# Editing a nanobody against a Staphylococcaceae helix-turn-helix protein

The target was a helix-turn-helix domain-containing protein from Staphylococcaceae, possibly just one domain of it.

Target sequence: MFLTVKETAELLRMSERQVYKLIQQNVIPHIKIKGKILVEREELLLSIKHKEDSDNAKNKTTTITD

Starting nanobody, numbered sequentially: QVQLVESGGGLVQAGGSLRLSCAASGRFSSIHFNGWFRQAPGKERDIVAAINARRGNTYYADSVKGRFTISRDNAKNTVYLQMNSLKPEDTAVYYCNALYLYEGSGPYGVSWGQGTQVTVSS

Computed backbone of the complex, before any changes:
Amino acid sequence: MFLTVKETAELLRMSERQVYKLIQQNVIPHIKIKGKILVEREELLLSIKHKEDSDNAKNKTTTITD
Amino acid sequence: QVQLVESGGGLVQAGGSLRLSCAASGRFSSIHFNGWFRQAPGKERDIVAAINARRGNTYYADSVKGRFTISRDNAKNTVYLQMNSLKPEDTAVYYCNALYLYEGSGPYGVSWGQGTQVTVSS
């Protein structure tokens, strides 16, 4: 379940710049895939983070905990 | 669908305080995010504060930092905006929203409240 930054901005009636700011401050949960930032529910992000910690500790864009 | 009802607005003198509430009801599996926005006459609607519903991380617009506090009661699905040291430029209609999942794996939705007027007199 994902929203793009553009879709999120449209739904929340704010600019994309504002959405990126909220993502940076961990107010909106998100994941980065292939250079794109996607809004995602927390429970899936926690599942992905657990797998990434076991496979690759250098993934720099995981943001649940940073 | 999620229905949001704001309350707590009114007329207050500069320097005063108000507490806004926004209660969510209806069918949804979880709320992920709440925001407070405001719109003064002739201006665009702007974000005031926001909160991650699970983690509690917050955001504040620069114009309200140190004066306003957003918080959430997860048991009541209610988000609050405590507004202190109010100024005439805070006069606006205040709206809340919620980003939510309708079902556990279902699509995201956003709902907006109808707004509550805050008027700060000098």
């Amino acid at each position: 379940m994902f929203l793009t930054v553009k879709e999120t901005a449209e739904l929340l009636r704010m600019s994309e710049r504002q959405v990126y700011k909220l993502i940076q401050q961990n107010v909106i949960p998100h994941i980065k895939i292939k250079g794109k930032i996607l809004v995602e529910r927390e429970e899936l992000l926690l599942s992905i983070k657990h797998k990434e910690d076991s496979d690759n500790a250098k993934n720099k864009t995981t943001t649940i905990t940073d | 669908q999620v229905q949001l009802v704001e309350s707590g607005g009114g007329l207050v003198q500069a320097g005063g305080s108000l507490r806004l509430s926004c209660a969510a009801s209806g069918r949804f599996s979880s709320i992920h995010f709440n925001g407070w926005f405001r719109q003064a006459p002739g201006k665009e609607r702007d974000i005031v504060a926001a909160i991650n519903a699970r983690r509690g991380n917050t955001y504040y617009a620069d114009s309200v930092k140190g004066r306003f506090t957003i918080s959430r009661d997860n048991a009541k699905n209610t988000v609050y905006l405590q507004m202190n040291s109010l100024k005439p430029e805070d006069t606006a209609v205040y709206y809340c929203n919620a980003l939510y999942l309708y079902e556990g794996s279902g699509p995201y939705g956003v709902s907006w409240g109808q707004g509550t007027q805050v008027t700060v007199s000098s």

All structures and binding changes here were computational predictions, not experimental observations.

## Candidate 1: F33L, R54V, P107G

For F33L, R54V and P107G, the predicted consequence for complex formation was a large loss. In the parent (the best design so far), CDR1's Phe33 had nestled among the target's Leu12, Leu22, Val27 and Ile28. CDR2's Arg54 had touched target Leu46 and formed a salt bridge with Glu42, while CDR3's Pro107 only grazed target Met1. The variant could not be placed reliably.

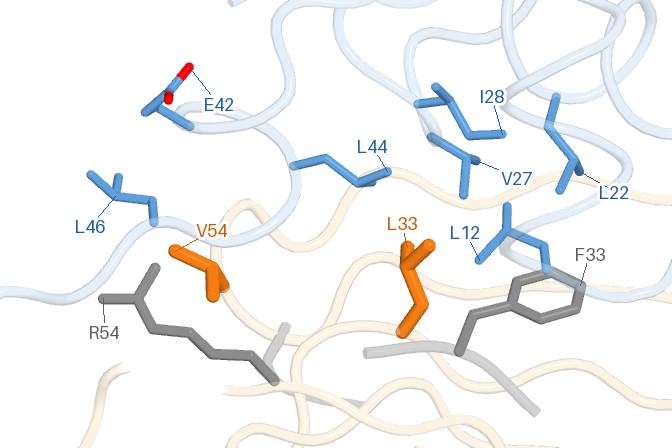
F33L and R54V with target Leu12, Leu22, Val27, Ile28, Glu42 and Leu46; old side chains are gray, new ones orange and target residues blue. In every panel, a dashed line is a polar contact in that particular model; some don't hold up in repeat predictions, and the text doesn't count them.

## Candidate 2: F33L, R54V

The modelled effect of F33L and R54V on binding, judged against the parent, was a steep reduction. The pose was again uncertain, so P107G had not been needed for the loss. Shrinking a hydrophobic anchor while removing a salt bridge probably cost too much.

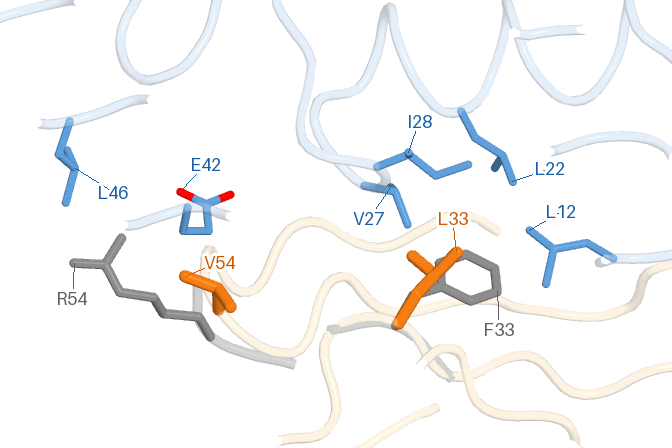
F33L and R54V overlaid on the parent's pose, near target Leu12, Ile28 and Glu42.

## Candidate 3: H32N, G104H, Y108S

Following H32N, G104H and Y108S, the target was expected to be bound far more weakly. All three positions had engaged target Arg41: His32 lay against it, Gly104's backbone hydrogen-bonded to it, and Tyr108 bonded to its backbone while covering target Met1 and Leu3. No dependable pose emerged, perhaps because Arg41 lost so much support at once.

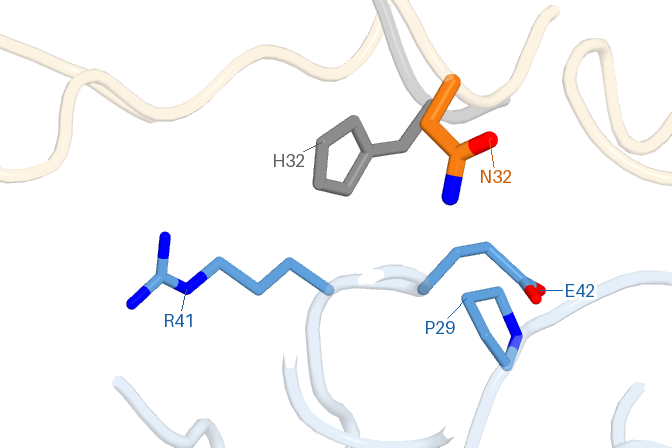
H32N overlaid on the parent's pose, beside target Pro29, Arg41 and Glu42.

## Candidate 4: H32L, F33L, R54V

H32L, F33L and R54V brought a predicted gain in complex formation. Leu32 kept histidine's contact with target Arg41 and added Pro29. Leu33 retained only target Ile28, and Val54 touched Glu42 without a salt bridge. The nanobody's Tyr108 gained a hydrogen bond to target Glu40, while its Trp112 lost target Leu12.

Only H32L separated this design from candidate 2, so it made the difference in this background, plausibly by fitting against proline's nonpolar ring. All three edits were carried forward.

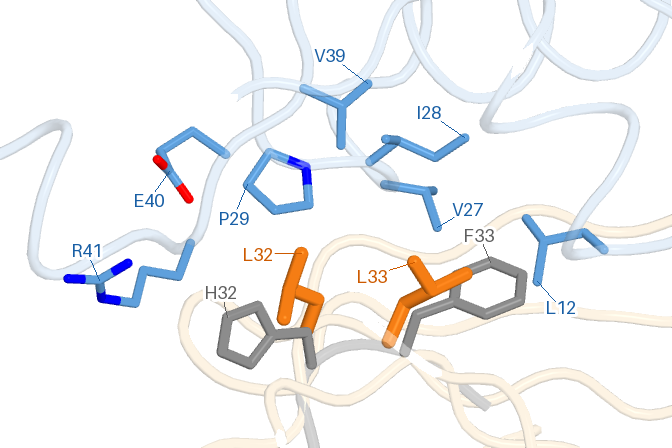
F33L and H32L with target Leu12, Ile28, Pro29 and Arg41.

## Candidate 5: Y59H, L101A, G104Q

The computed effect of Y59H, L101A and G104Q on binding was a sharp reduction from the parent. Tyr59 had hydrogen-bonded to Gln18 and rested against Leu22 on a target helix, while Leu101 and Gly104 held target Arg41. Disturbing both patches may explain why the variant found no convincing placement.

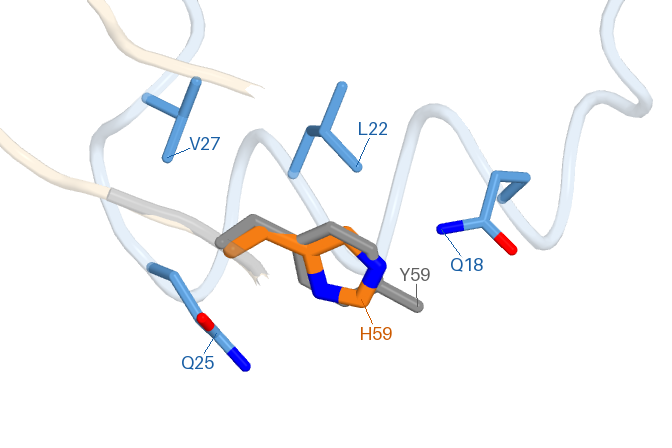
Y59H overlaid on the parent's pose, near target Gln18 and Leu22.

## Candidate 6: G109N, V110A

After G109N and V110A, the target was predicted to be bound better than by the parent. Gly109 had made no lasting contact, whereas Asn109 brushed target Leu11, which Ala110 still touched as valine had. The nanobody's Leu99 now reached target Leu3 and Leu11, and its Leu33 reached Leu12. The pair may have let CDR3 settle closer to these leucines, and both edits were kept.

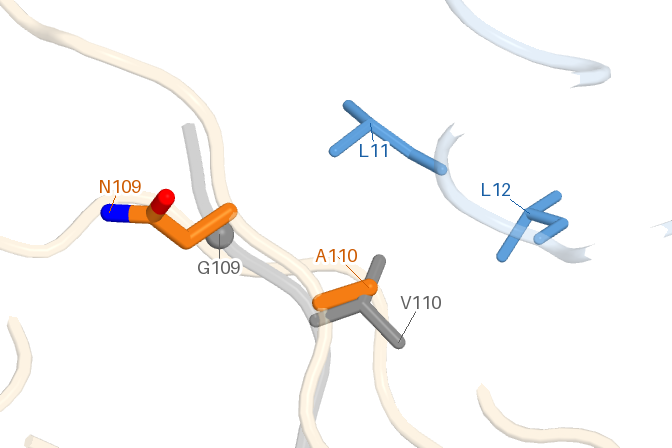
V110A and G109N beside target Leu11 and Leu12.

## Candidate 7: L32Y, Y108F

For L32Y and Y108F, the modelled consequence was a loss in complex formation. Tyr32 gave up target Pro29, kept Arg41, reached Glu42 and hydrogen-bonded to Glu43. Phe108 stayed against target Leu3 and Glu40 but, lacking a hydroxyl, lost the hydrogen bonds to Glu40 and the Arg41 backbone. The new bond apparently did not compensate.

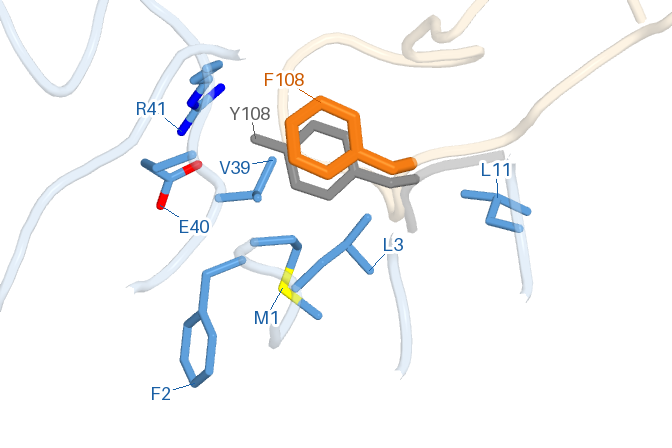
Y108F among target Leu3, Glu40 and Arg41.

## Candidate 8: N52Q, N97L, L99Y

The effect of N52Q, N97L and L99Y on predicted binding was a large reduction. Asn52 had hydrogen-bonded to target Glu42 and the backbone of Asn26 and Val27. The longer Gln52 made none of those bonds, merely leaning on Val27 and Pro29. Leu97 met target Leu12 more fully than asparagine had, and Tyr99 traded Leu3 for Leu12. The nanobody's Leu33 lost target Leu12 and Ile28, so the new contacts may have displaced better ones.

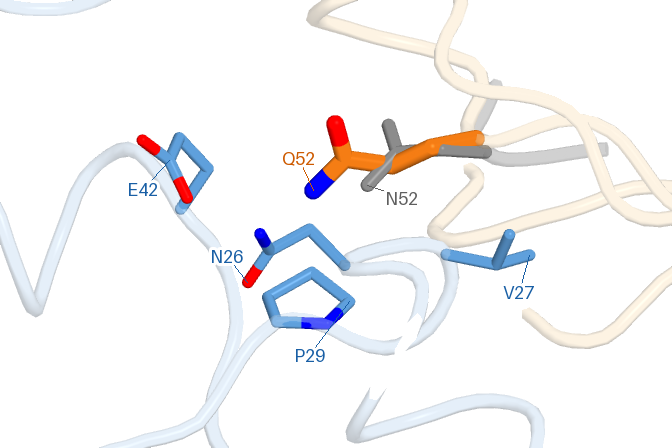
N52Q with target Asn26, Val27, Pro29 and Glu42.

## Candidate 9: L33M, T58S, Y59I

Following L33M, T58S and Y59I, the target was expected to be bound less well. Met33 kept target Ile28 but lost Leu12, and position 58 remained peripheral. Ile59 touched target Leu22, Gln25 and Val27 but could not supply tyrosine's hydrogen bond to Gln18, a plausible part of the cost.

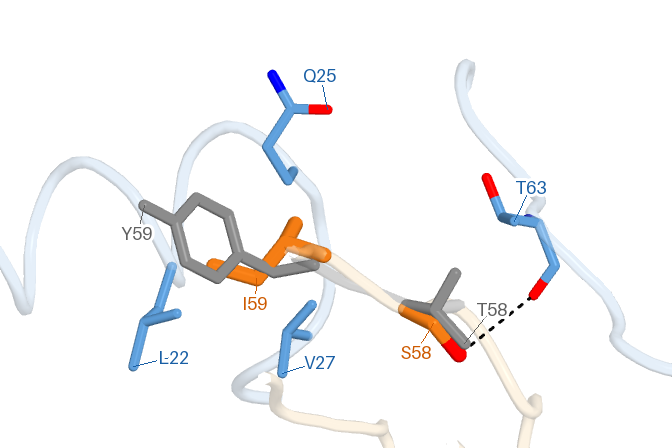
Y59I and T58S near target Leu22, Gln25 and Val27, with the parent overlaid on the new pose.

## Candidate 10: L32I, N97R

L32I and N97R produced a large predicted loss in complex formation, leaving no trustworthy pose. Isoleucine branches closer to the backbone and may have fitted target Pro29 and Arg41 poorly. Arg97 also introduced a long, charged side chain where asparagine had skimmed the target's hydrophobic Leu12.

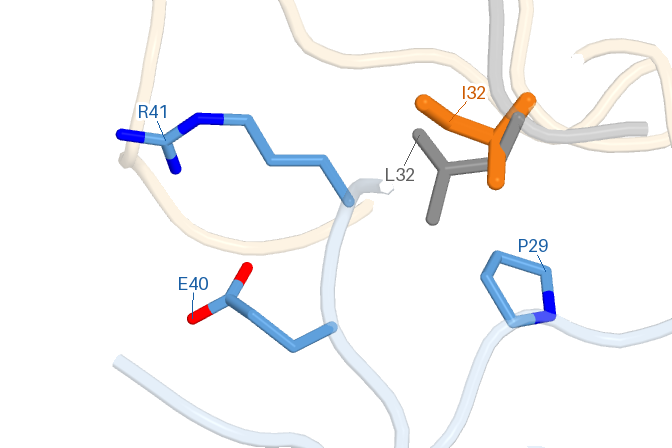
L32I overlaid on the parent's pose, beside target Pro29, Glu40 and Arg41.

## Candidate 11: L33P, R55Y, L101V

Judged against the parent, L33P, R55Y and L101V greatly reduced modelled binding. The variant's placement was unresolved, but each edit carried a risk. Proline could distort CDR1 beside target Leu12 and Ile28, tyrosine could not replace Arg55's salt bridge to target Glu42, and valine might fall short of target Arg41.

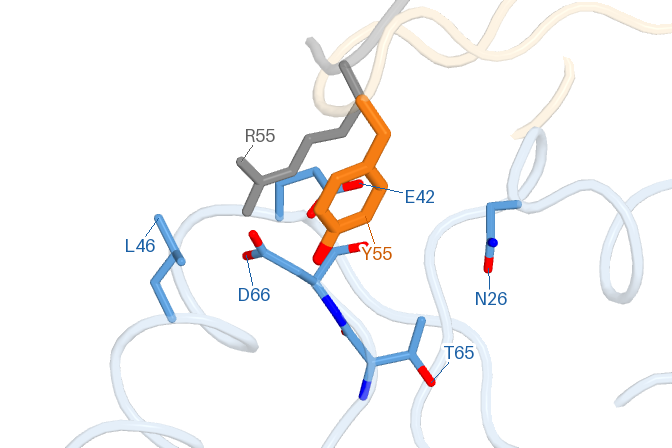
R55Y overlaid on the parent's pose, near target Asn26, Glu42 and Leu46.

## Candidate 12: I51Y, Y108L

With I51Y and Y108L, the target was predicted to be bound far worse. Position 51 only grazed target Val27 before and after. Leu108 touched target Leu3 and Val39 but lost the hydrogen bonds to Glu40 and Arg41, suggesting that hydrophobic contact alone was insufficient here. The nanobody's Leu33 and Leu99 also lost target Leu12 and Leu3, respectively.

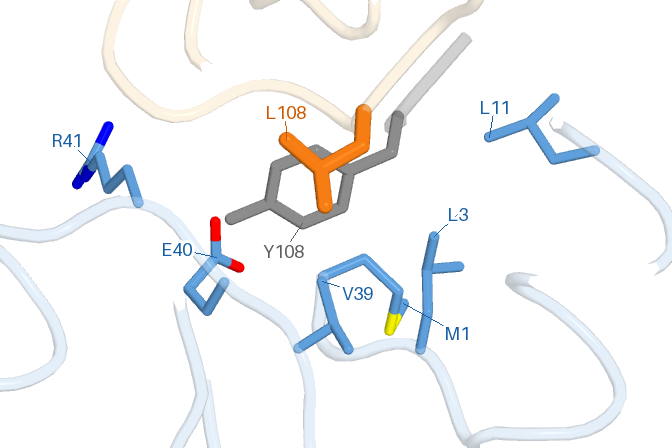
Y108L among target Leu3, Val39, Glu40 and Arg41.

## Candidate 13: N57S, Y59V

The computed consequence of N57S and Y59V for complex formation was a heavy loss. Asn57 had lain against target Asn26 and Val27, and Tyr59 against Gln18 and Leu22. The pose became uncertain, perhaps because the shorter side chains left gaps along CDR2.

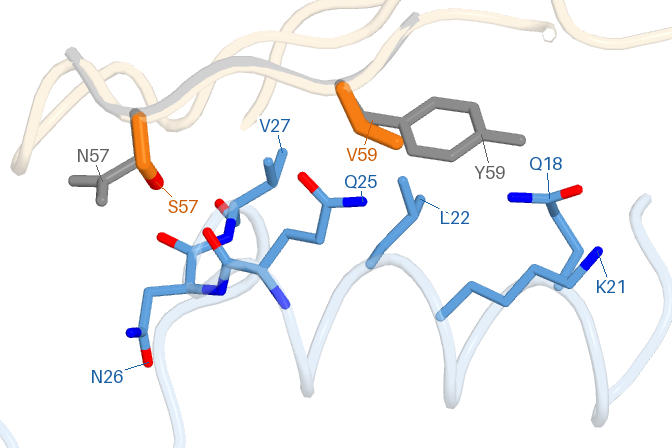
Y59V and N57S overlaid on the parent's pose, near target Gln18, Leu22, Asn26 and Val27.

## Candidate 14: L32H, L33F, Y108K

The expected effect of L32H, L33F and Y108K on binding was a large reduction. Phe33 recovered its broad hydrophobic contacts, but His32 lost target Pro29. Lys108 bonded to the backbone of target Glu40 in place of tyrosine's hydrogen bonds, and the nanobody's Arg45 came away from target Arg13. Since the starting design had tolerated His32 and Phe33, lysine was a reasonable suspect, though never tested alone.

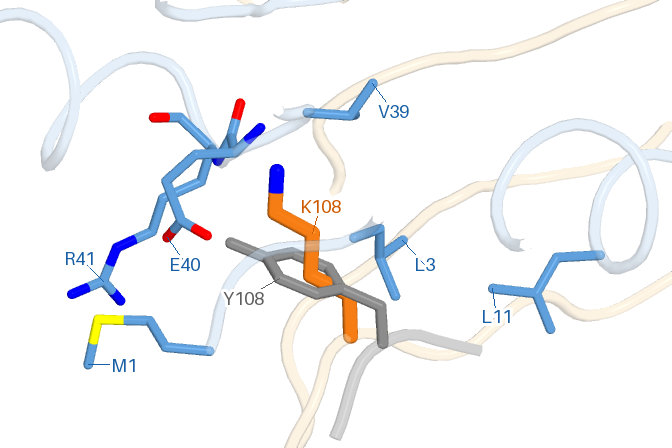
Y108K among target Leu3, Glu40 and Arg41.

## Candidate 15: R55K, Y102E, S105G

Following R55K, Y102E and S105G, the target was predicted to be bound better than by the parent. Lys55 stayed against target Glu42 without arginine's salt bridge. Position 102 still had no stable contact, and position 105 still just skimmed target Met1. Nearby, the nanobody's Pro107 gained contact with target Met1, and its Tyr108 with Phe2. The edited residues' own contacts did not explain the gain, though glycine may have helped CDR3 adjust. All three edits were kept.

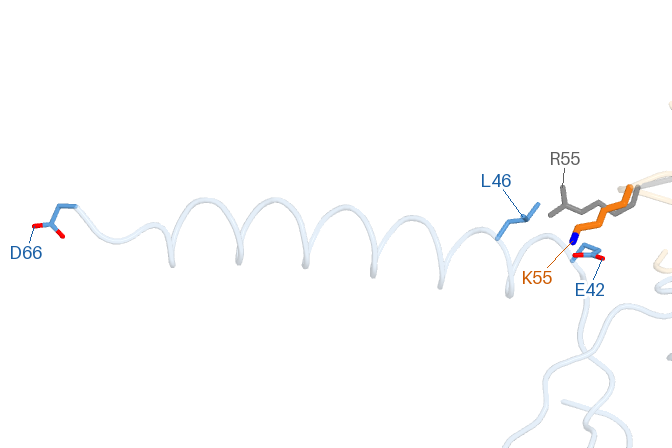
R55K near target Glu42, Leu46 and Asp66.

## Candidate 16: V54Y, K55N, Y59M

For V54Y, K55N and Y59M, the modelled consequence was a loss in complex formation. Tyr54 added contact with target Leu46, but Asn55 scarcely reached Glu42, and the nanobody's Asn52 lost its hydrogen bond to that glutamate. Met59 kept target Leu22 and gained Gln25 while losing the bond to Gln18. The extra packing apparently did not repay these polar losses.

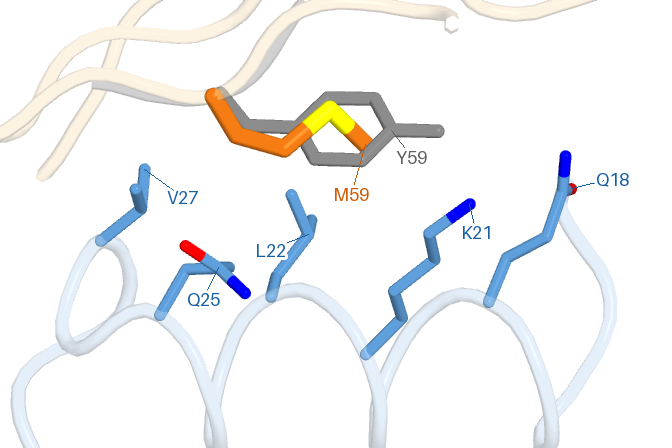
Y59M with target Gln18, Leu22 and Gln25.

## What this target wants from a binder

Candidate 15 was the best design overall, with a confidently modelled interface and far better predicted binding than the start. It carried H32L, F33L, R54V, R55K, Y102E, S105G, G109N and V110A.

Final sequence: QVQLVESGGGLVQAGGSLRLSCAASGRFSSILLNGWFRQAPGKERDIVAAINAVKGNTYYADSVKGRFTISRDNAKNTVYLQMNSLKPEDTAVYYCNALYLEEGGGPYNASWGQGTQVTVSS

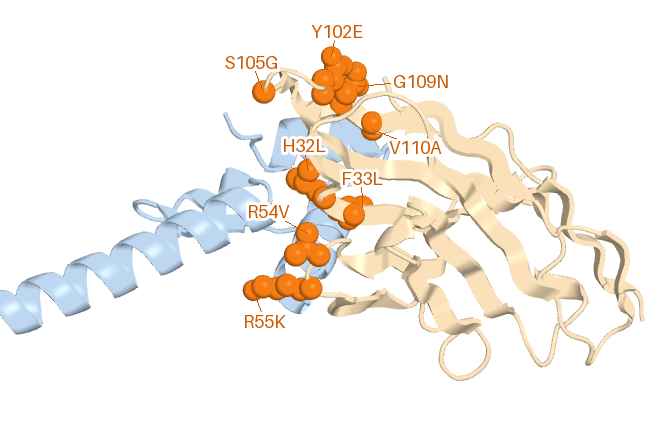
The final complex, with the target pale blue, the nanobody pale orange and side chains that differ from the start as orange spheres.

The predictions favored nonpolar side chains over the target's hydrophobic residues: Leu32 against Pro29, Leu33 against Leu12 and Ile28, and Leu99 and a small Ala110 around Leu11. Leu32 had the clearest support, since it rescued an otherwise poor pair of edits.

They also favored well-placed hydrogen bonds: Asn52 to target Glu42 and the Asn26 and Val27 backbone, Tyr59 to target Gln18, and Tyr108 to target Glu40 and the Arg41 backbone. Both tyrosines combined a ring for packing with a hydroxyl for bonding. Salt bridges to target Glu42 appeared dispensable.

The changes to avoid were replacing Asn52, Tyr59 or Tyr108, and disturbing Leu101 and Gly104 around target Arg41. Every such candidate was predicted to bind worse, although each carried other edits too.